# Fitting a nanobody to a WGR domain-containing protein

The target is a WGR domain-containing protein from Bacteroidota, possibly a single domain of it. The site is a patch of strands and adjoining loops that mixes valines, asparagines and acidic side chains.

Target sequence: MDRYRINFVCNKLPDQKTGLSGFKVGENYEGRAFNGLFEINAKWGSGNESKLISKSLFDEYFELVQENQYVKNSA

Starting nanobody, numbered sequentially along its chain: QVQLQESGGGLVQAGDSLRLSCAASGRTFSTRNMGWFRQAPGKEREFVAGIFVRNGNTHYADFVKGRFTISRDNVKNTVYLQMNSLKPEDTAVYYCAAARRVRNVNETEGYDYWGQGTQVTVSS

This is the structural model for those sequences.
């Protein structure tokens, strides 16, 4: 099952109880999304495990970078 | 397509408070993030405070240390910066900025629209 890439920003520091750690407000991050879930990690490749979270939990702490992808093709 | 106009700057003494305003006009419905930056003479423009339009969450540069508060009036499309306990080091031109997307919100390149700035001078 393919997951599509997302870019997002930390909007608010996650509460410790969420298990989401290492994020800084205003910093950009990459992750993946599929089936309404979000796979995220503050530090990919660091040995940290990614977290798969619901949209509601994602929206509480994060915001997608809404790129205006109406890009005139530059080839 | 978004115009920003700052006001409220001036000359104050250390320890004073000052409230800056930024009136936004034009296609303001398209903005996703707003912020304040400042630039002292001979220095680069630096992030001060930001507000996410979607949910009103705010964030601040470390040097602010609770002294400044950003807020937004959605009805008036106006953003404020309340500056308390001002220090001479806060002397700068303060710029309001707005972005069509939430990206690089602590950096100047994350913002599409800029005001002309308002001077804040804090004397010792």
């Amino acid at each position: 099952m393919d997951r599509y890439r997302i870019n997002f920003v930390c909007n608010k520091l996650p509460d410790q109880k969420t298990g989401l750690s290492g994020f800084k407000v205003g910093e950009n991050y990459e992750g993946r999304a599929f089936n309404g879930l979000f796979e995220i990690n503050a530090k990919w490749g660091s040995g940290n495990e990614s977290k798969l979270i619901s949209k509601s939990l994602f929206d509480e702490y994060f915001e997608l970078v809404q790129e205006n992808q109406y890009v005139k093709n530059s080839a | 397509q978004v115009q920003l106009q700052e006001s409220g700057g001036g000359l104050v003494q250390a320890g004073d408070s000052l409230r800056l305003s930024c009136a936004a006009s034009g296609r303001t419905f398209s903005t996703r993030n707003m912020g304040w930056f400042r630039q002292a003479p001979g220095k680069e423009r630096e992030f001060v405070a930001g507000i996410f339009v979607r949910n009103g969450n705010t964030h601040y540069a470390d040097f602010v240390k609770g002294r400044f508060t950003i807020s937004r009036d959605n009805v008036k499309n106006t953003v404020y910066l309340q500056m308390n306990s001002l220090k001479p080091e806060d002397t700068a031109v303060y710029y309001c900025a707005a972005a069509r997307r939430v990206r690089n919100v602590n950096e100047t390149e994350g913002y599409d629209y800029w005001g002309q700035g308002t001077q804040v001078t804090v004397s010792s």

Nothing here is tested at the bench: every structure and every effect on binding is a model's prediction.

At the start, the binder's CDR2 loop meets target Asn11 through Phe52, Asn55 and Asn57, Glu63 through Arg54, and Val25 through His59. CDR3 lies across target Val9, Gly26, Asn28, Glu63 and Val65. Each step makes its substitutions in the best design so far.

## The loops beside target Val9 and Val65

Does F29S+N33Y+V102P strengthen predicted binding? Yes, it does, and all three substitutions carry forward. In CDR3, Val102 packs against target Val9 and Glu63, whereas Pro102 packs against Val9 and Val65 and hydrogen-bonds to Asn28 through its backbone. Binder Arg32 gains a salt bridge to Glu63 and hydrogen bonds to the backbone of Leu64 and Val65. Proline's nonpolar ring plausibly suits the valines, but the CDR1 changes at 29 and 33, though they make no steady contact, may share the credit.

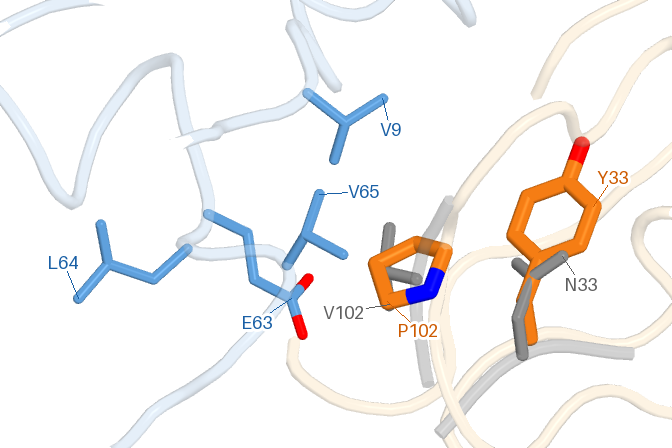
V102P and N33Y near target Val9, Glu63, Leu64 and Val65, with old side chains gray, new ones orange and target residues blue. Throughout, dashed lines are the polar contacts of just the one model drawn; some don't hold up in repeat predictions, and the text doesn't count them.

## CDR2 and its neighbors around target Asn11 and Glu63

In which direction does N55L+N57Q push predicted binding? Sharply downward, and the model can no longer place the binder with confidence. Both CDR2 asparagines hydrogen-bond to target Asn11, with Asn57 also reaching its backbone. Leucine's side chain cannot form such bonds, and glutamine may carry its amide too far out.

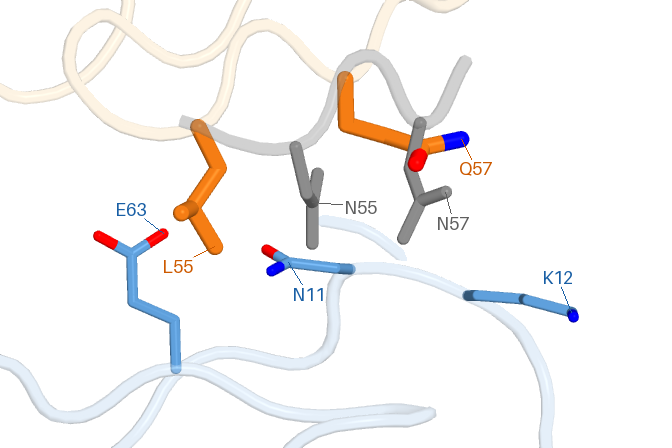
N57Q and N55L beside target Asn11, Lys12 and Glu63.

How is predicted binding affected by F52L+T58P? Very negatively, with no reliable pose remaining. Binder Phe52 packs on target Val9 and Asn11, while Thr58 only grazes Val25. Leucine lacks the broad, flat ring, and proline could distort the CDR2 backbone, so either might be responsible.

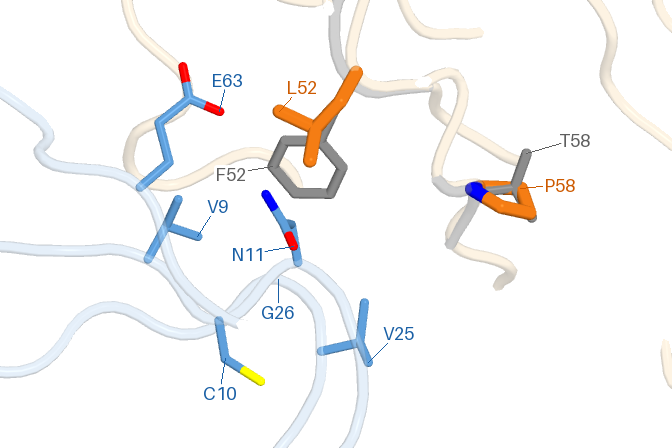
F52L and T58P laid onto the earlier pose, near target Val9, Asn11 and Val25.

Does R54Q+N57S+T58V impair predicted binding? Yes, severely, leaving the docking uncertain. Binder Arg54 forms a salt bridge with target Glu63 and hydrogen-bonds to the backbone of Asp59 and Phe62; glutamine has neither its charge nor its reach. Serine at 57 may fall short of Asn11, while valine replaces a threonine that is hardly in contact.

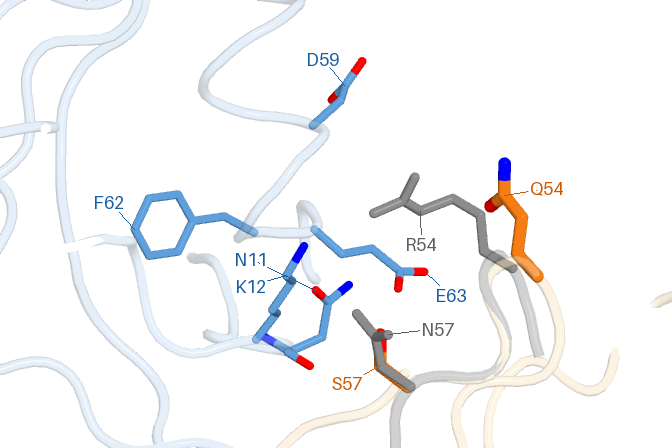
N57S and R54Q laid onto the earlier pose, near target Asn11, Asp59, Phe62 and Glu63.

True or false: N55F+N104A is expected to outperform the best design so far? False, it falls far short and finds no convincing pose. Phenylalanine puts a bulky ring where binder Asn55 hydrogen-bonds to target Asn11. In CDR3, Asn104 bonds to target Asn28 through its own backbone, which alanine retains, so any cost there is likely indirect.

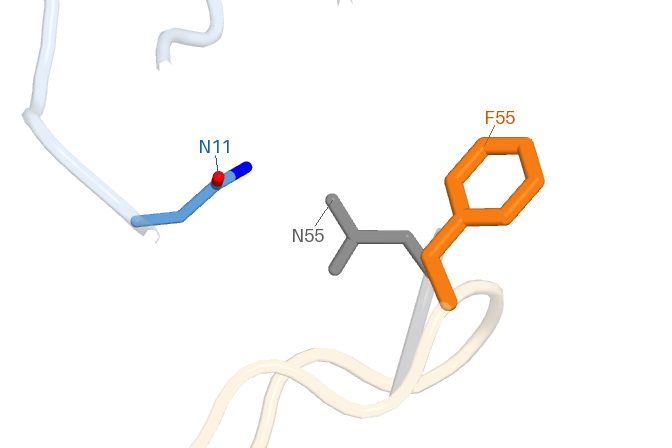
N55F laid onto the earlier pose, beside target Asn11.

Does R32N+R54S+N57H strengthen predicted binding? No, binding gets much weaker and the complex is poorly defined. Binder Arg32 and Arg54 both pair with target Glu63, and short neutral replacements leave that acid without either partner. Histidine at 57 may also fit Asn11 less well than the smaller amide does.

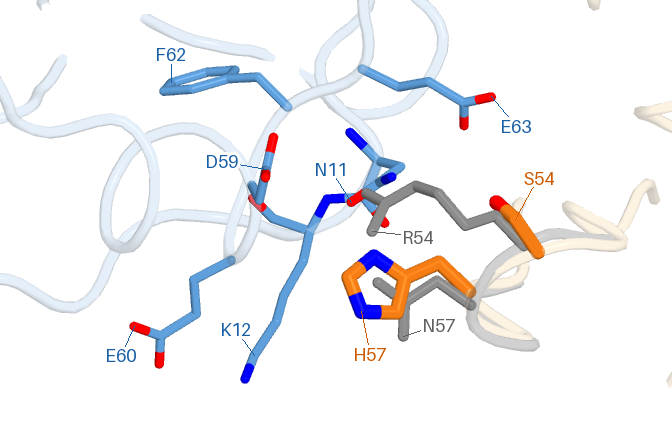
N57H and R54S laid onto the earlier pose, near target Asn11, Asp59, Phe62 and Glu63.

Which way does N57E+R101M move predicted binding? Steeply down, with no dependable placement. Glutamate's side chain cannot donate hydrogen bonds to target Asn11 as binder Asn57 can. In CDR3, Arg101 packs on target Val65 and hydrogen-bonds to Gln66; methionine could imitate the packing but lacks the polar tip.

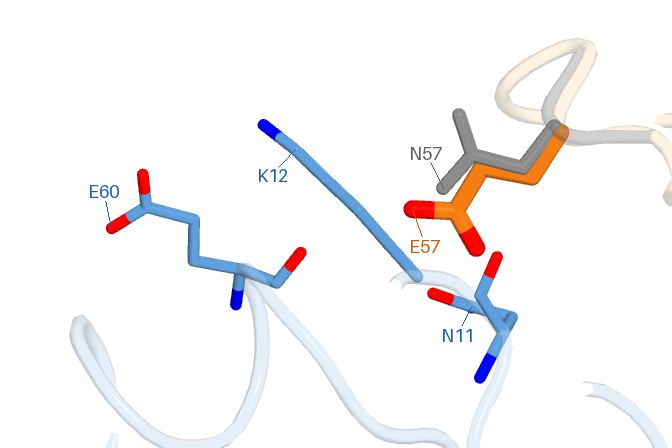
N57E laid onto the earlier pose, near target Asn11, Lys12 and Glu60.

How does modelled binding respond to R54E+N55H+H59N? Very badly, and the binder's position becomes doubtful. Glutamate at 54 probably repels target Glu63, its former partner. The other substitutions alter binder Asn55, which bonds to Asn11, and His59, which packs on target Val25 and Gly26 and bonds to the Val25 backbone.

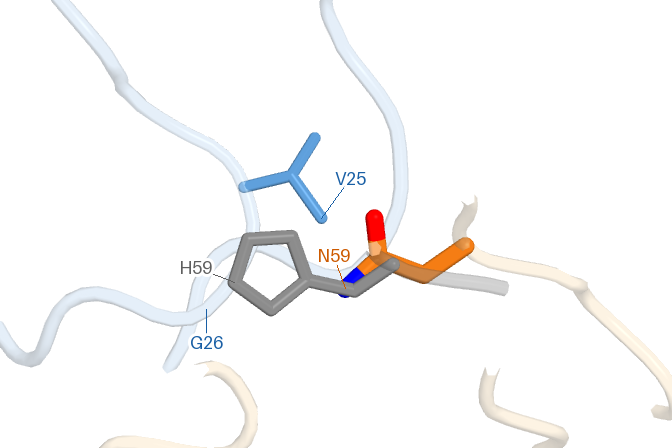
H59N beside target Val25 and Gly26.

Does R32A+F52Q impair predicted binding? Yes, greatly, and no trustworthy pose emerges. Alanine cannot reproduce binder Arg32's salt bridge to target Glu63 or its bonds to the Leu64 and Val65 backbone. Polar glutamine is also an unlikely stand-in for Phe52's ring against Val9 and Asn11.

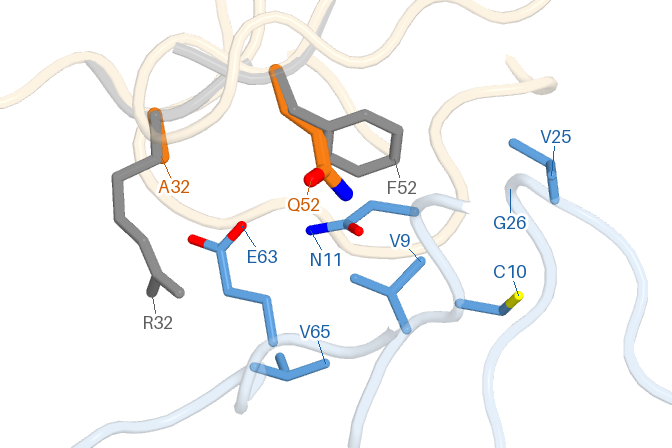
F52Q and R32A laid onto the earlier pose, near target Val9, Asn11, Glu63 and Val65.

## CDR3 and the rim of the site

True or false: T108P+Y111L is expected to beat the best design so far? True, and both substitutions are kept. Neither CDR3 position holds a steady target contact, before or after. Elsewhere, binder Phe52 gains packing on target Val25, Arg101 packs on Gln66, and Arg54 gains a salt bridge to Glu67 while losing its bonds to the Asp59 and Phe62 backbone. His59 loses its bond to Val25. A change in loop shape could be at work, but the contacts do not reveal the cause.

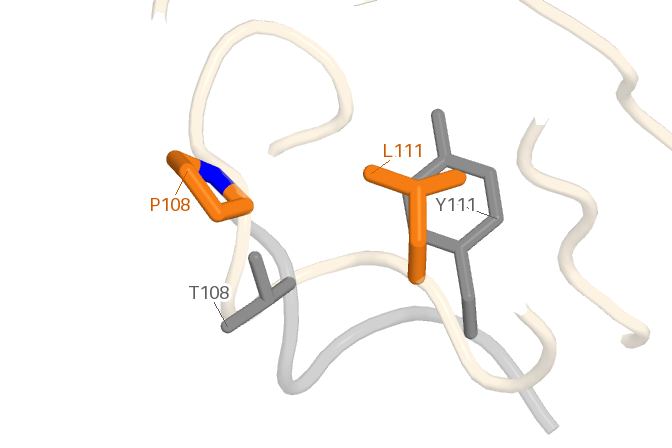
T108P and Y111L, with no target residue close enough to draw.

Does R32L+R54F+R101Y strengthen predicted binding? No, it weakens greatly, and the model settles on no firm arrangement. Binder Arg32 pairs with target Glu63, Arg54 with Glu63 and Glu67, and Arg101 lies against Val65 and Gln66. The replacements offer packing surface but no positive charge, which likely suits this acidic stretch poorly.

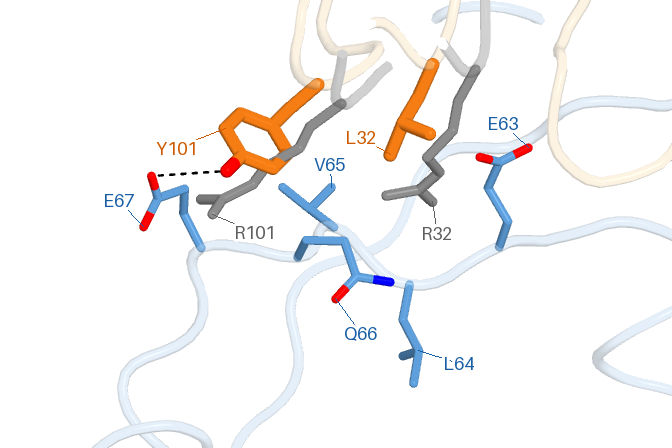
R101Y and R32L beside the target stretch from Glu63 to Glu67.

In which direction does R103G+N106Y push predicted binding? Downward, though the binder stays docked. In CDR3, Tyr106 keeps Asn106's hydrogen bond to the target Val25 backbone and adds packing from Lys24 to Glu27. But Gly103 only brushes the surface where Arg103 packs on Asn28 and Val65, and binder Arg32 loses its hold on Glu63 and Leu64. These losses seem to outweigh both the tyrosine's packing and a new bond from binder Asn55 to the Asn11 backbone.

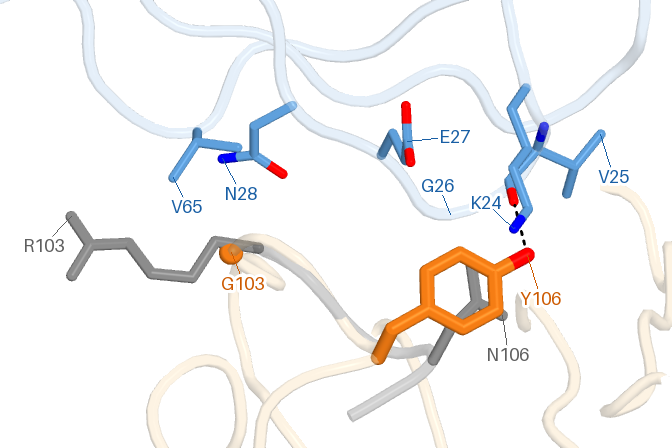
N106Y and R103G near target Lys24 to Asn28 and Val65.

How is predicted binding affected by N55T+R100L? Positively, and the pair carries forward. In CDR2, Thr55 merely skims target Asn11, so Asn55's hydrogen bond is evidently dispensable here. Position 100 in CDR3 makes no steady contact as arginine or leucine. Binder Asn104 gains a bond to the target Asn28 backbone, while Arg32 loses packing on Glu63. The contacts do not clearly explain the gain or show which substitution earns it.

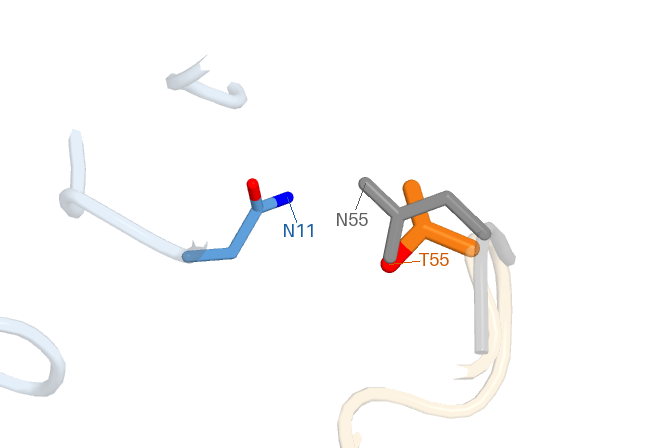
N55T beside target Asn11.

## The patch at target Val9, Asn11 and Val25

Does F52G+R103K impair predicted binding? Yes, heavily, leaving no credible pose. Glycine removes the binder ring that now spans target Val9, Asn11 and Val25, probably leaving a gap. Lysine keeps binder Arg103's charge but may not reproduce its packing on Asn28 and Val65.

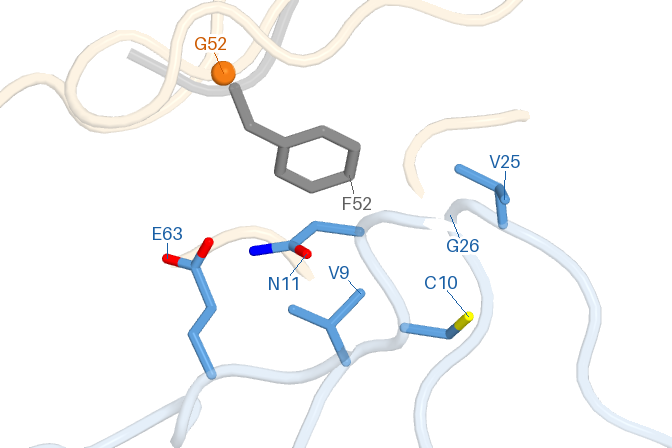
F52G laid onto the earlier pose, near target Val9, Asn11 and Val25.

True or false: F52M+R54F+V105I is expected to outperform the best design so far? False, it does far worse and cannot be placed reliably. Flexible methionine replaces the binder's rigid ring at 52, and phenylalanine at 54 cannot form salt bridges with target Glu63 and Glu67. Isoleucine adds bulk where binder Val105 packs on target Gly26 and pairs with its backbone.

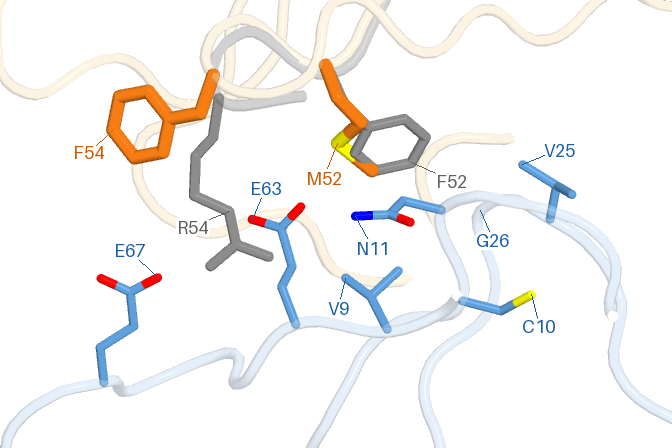
F52M and R54F laid onto the earlier pose, near target Val9, Asn11, Val25, Glu63 and Glu67.

Does F52Y+N104E strengthen predicted binding? No, it gets much weaker and the pose is unresolved. Tyrosine keeps the ring at binder position 52, but its hydroxyl may not fit among target Val9, Asn11 and Val25. Glutamate adds a charge where binder Asn104 bonds to the backbone of Gly26 and Asn28, so the blame could lie with either change.

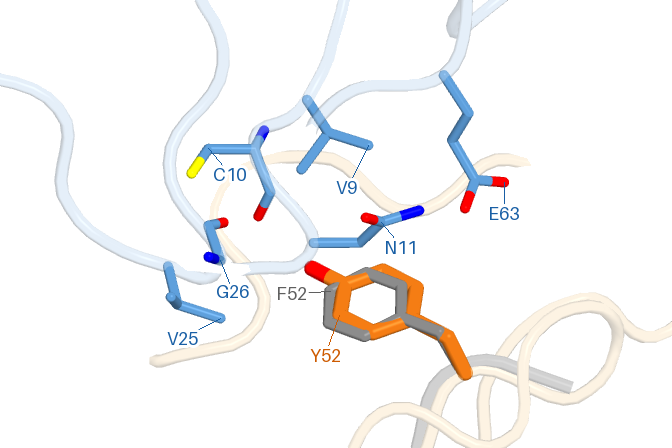
F52Y laid onto the earlier pose, near target Val9, Asn11 and Val25.

## What the target wants from a binder

The best design overall carries F29S+N33Y+N55T+R100L+V102P+T108P+Y111L. Its predicted binding is far better than the starting design's, and its interface is modelled with confidence.

Final sequence: QVQLQESGGGLVQAGDSLRLSCAASGRTSSTRYMGWFRQAPGKEREFVAGIFVRTGNTHYADFVKGRFTISRDNVKNTVYLQMNSLKPEDTAVYYCAAALRPRNVNEPEGLDYWGQGTQVTVSS

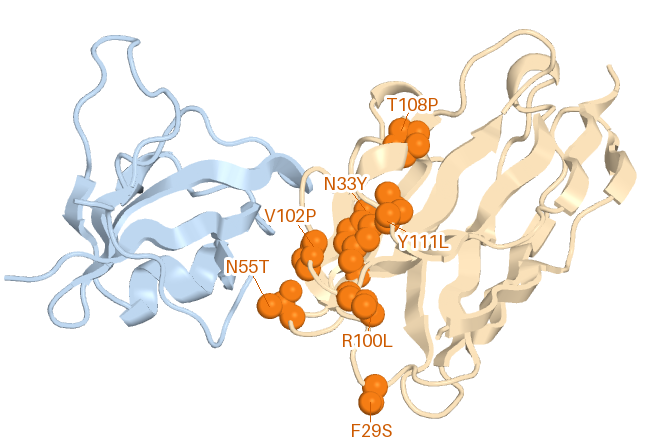
The final complex, with the target pale blue, the binder pale orange and side chains that differ from the start as orange spheres.

The predictions favor arginines at binder positions 32 and 54, both facing target Glu63 and Glu67. They favor phenylalanine at 52 over Val9, Asn11 and Val25, asparagine at 57 bonding to Asn11, and His59 resting on Val25. In CDR3, the favored design sets Pro102 on target Val9 and the long side chains of Arg101 and Arg103 around Val65, while Asn104, Val105 and Asn106 hydrogen-bond to the target backbone at Val25, Gly26 and Asn28.

The predictions argue against removing the positive charges, replacing Phe52 or Asn57 even with close relatives, or stripping position 103 down to glycine. At 55, small threonine is accommodated, while variants with leucine, phenylalanine or histidine fare badly. Since every substitution comes with others, each of these preferences is an inference. The modelled gains come from keeping the central contacts and varying the residues around them, most of which never steadily touch the target.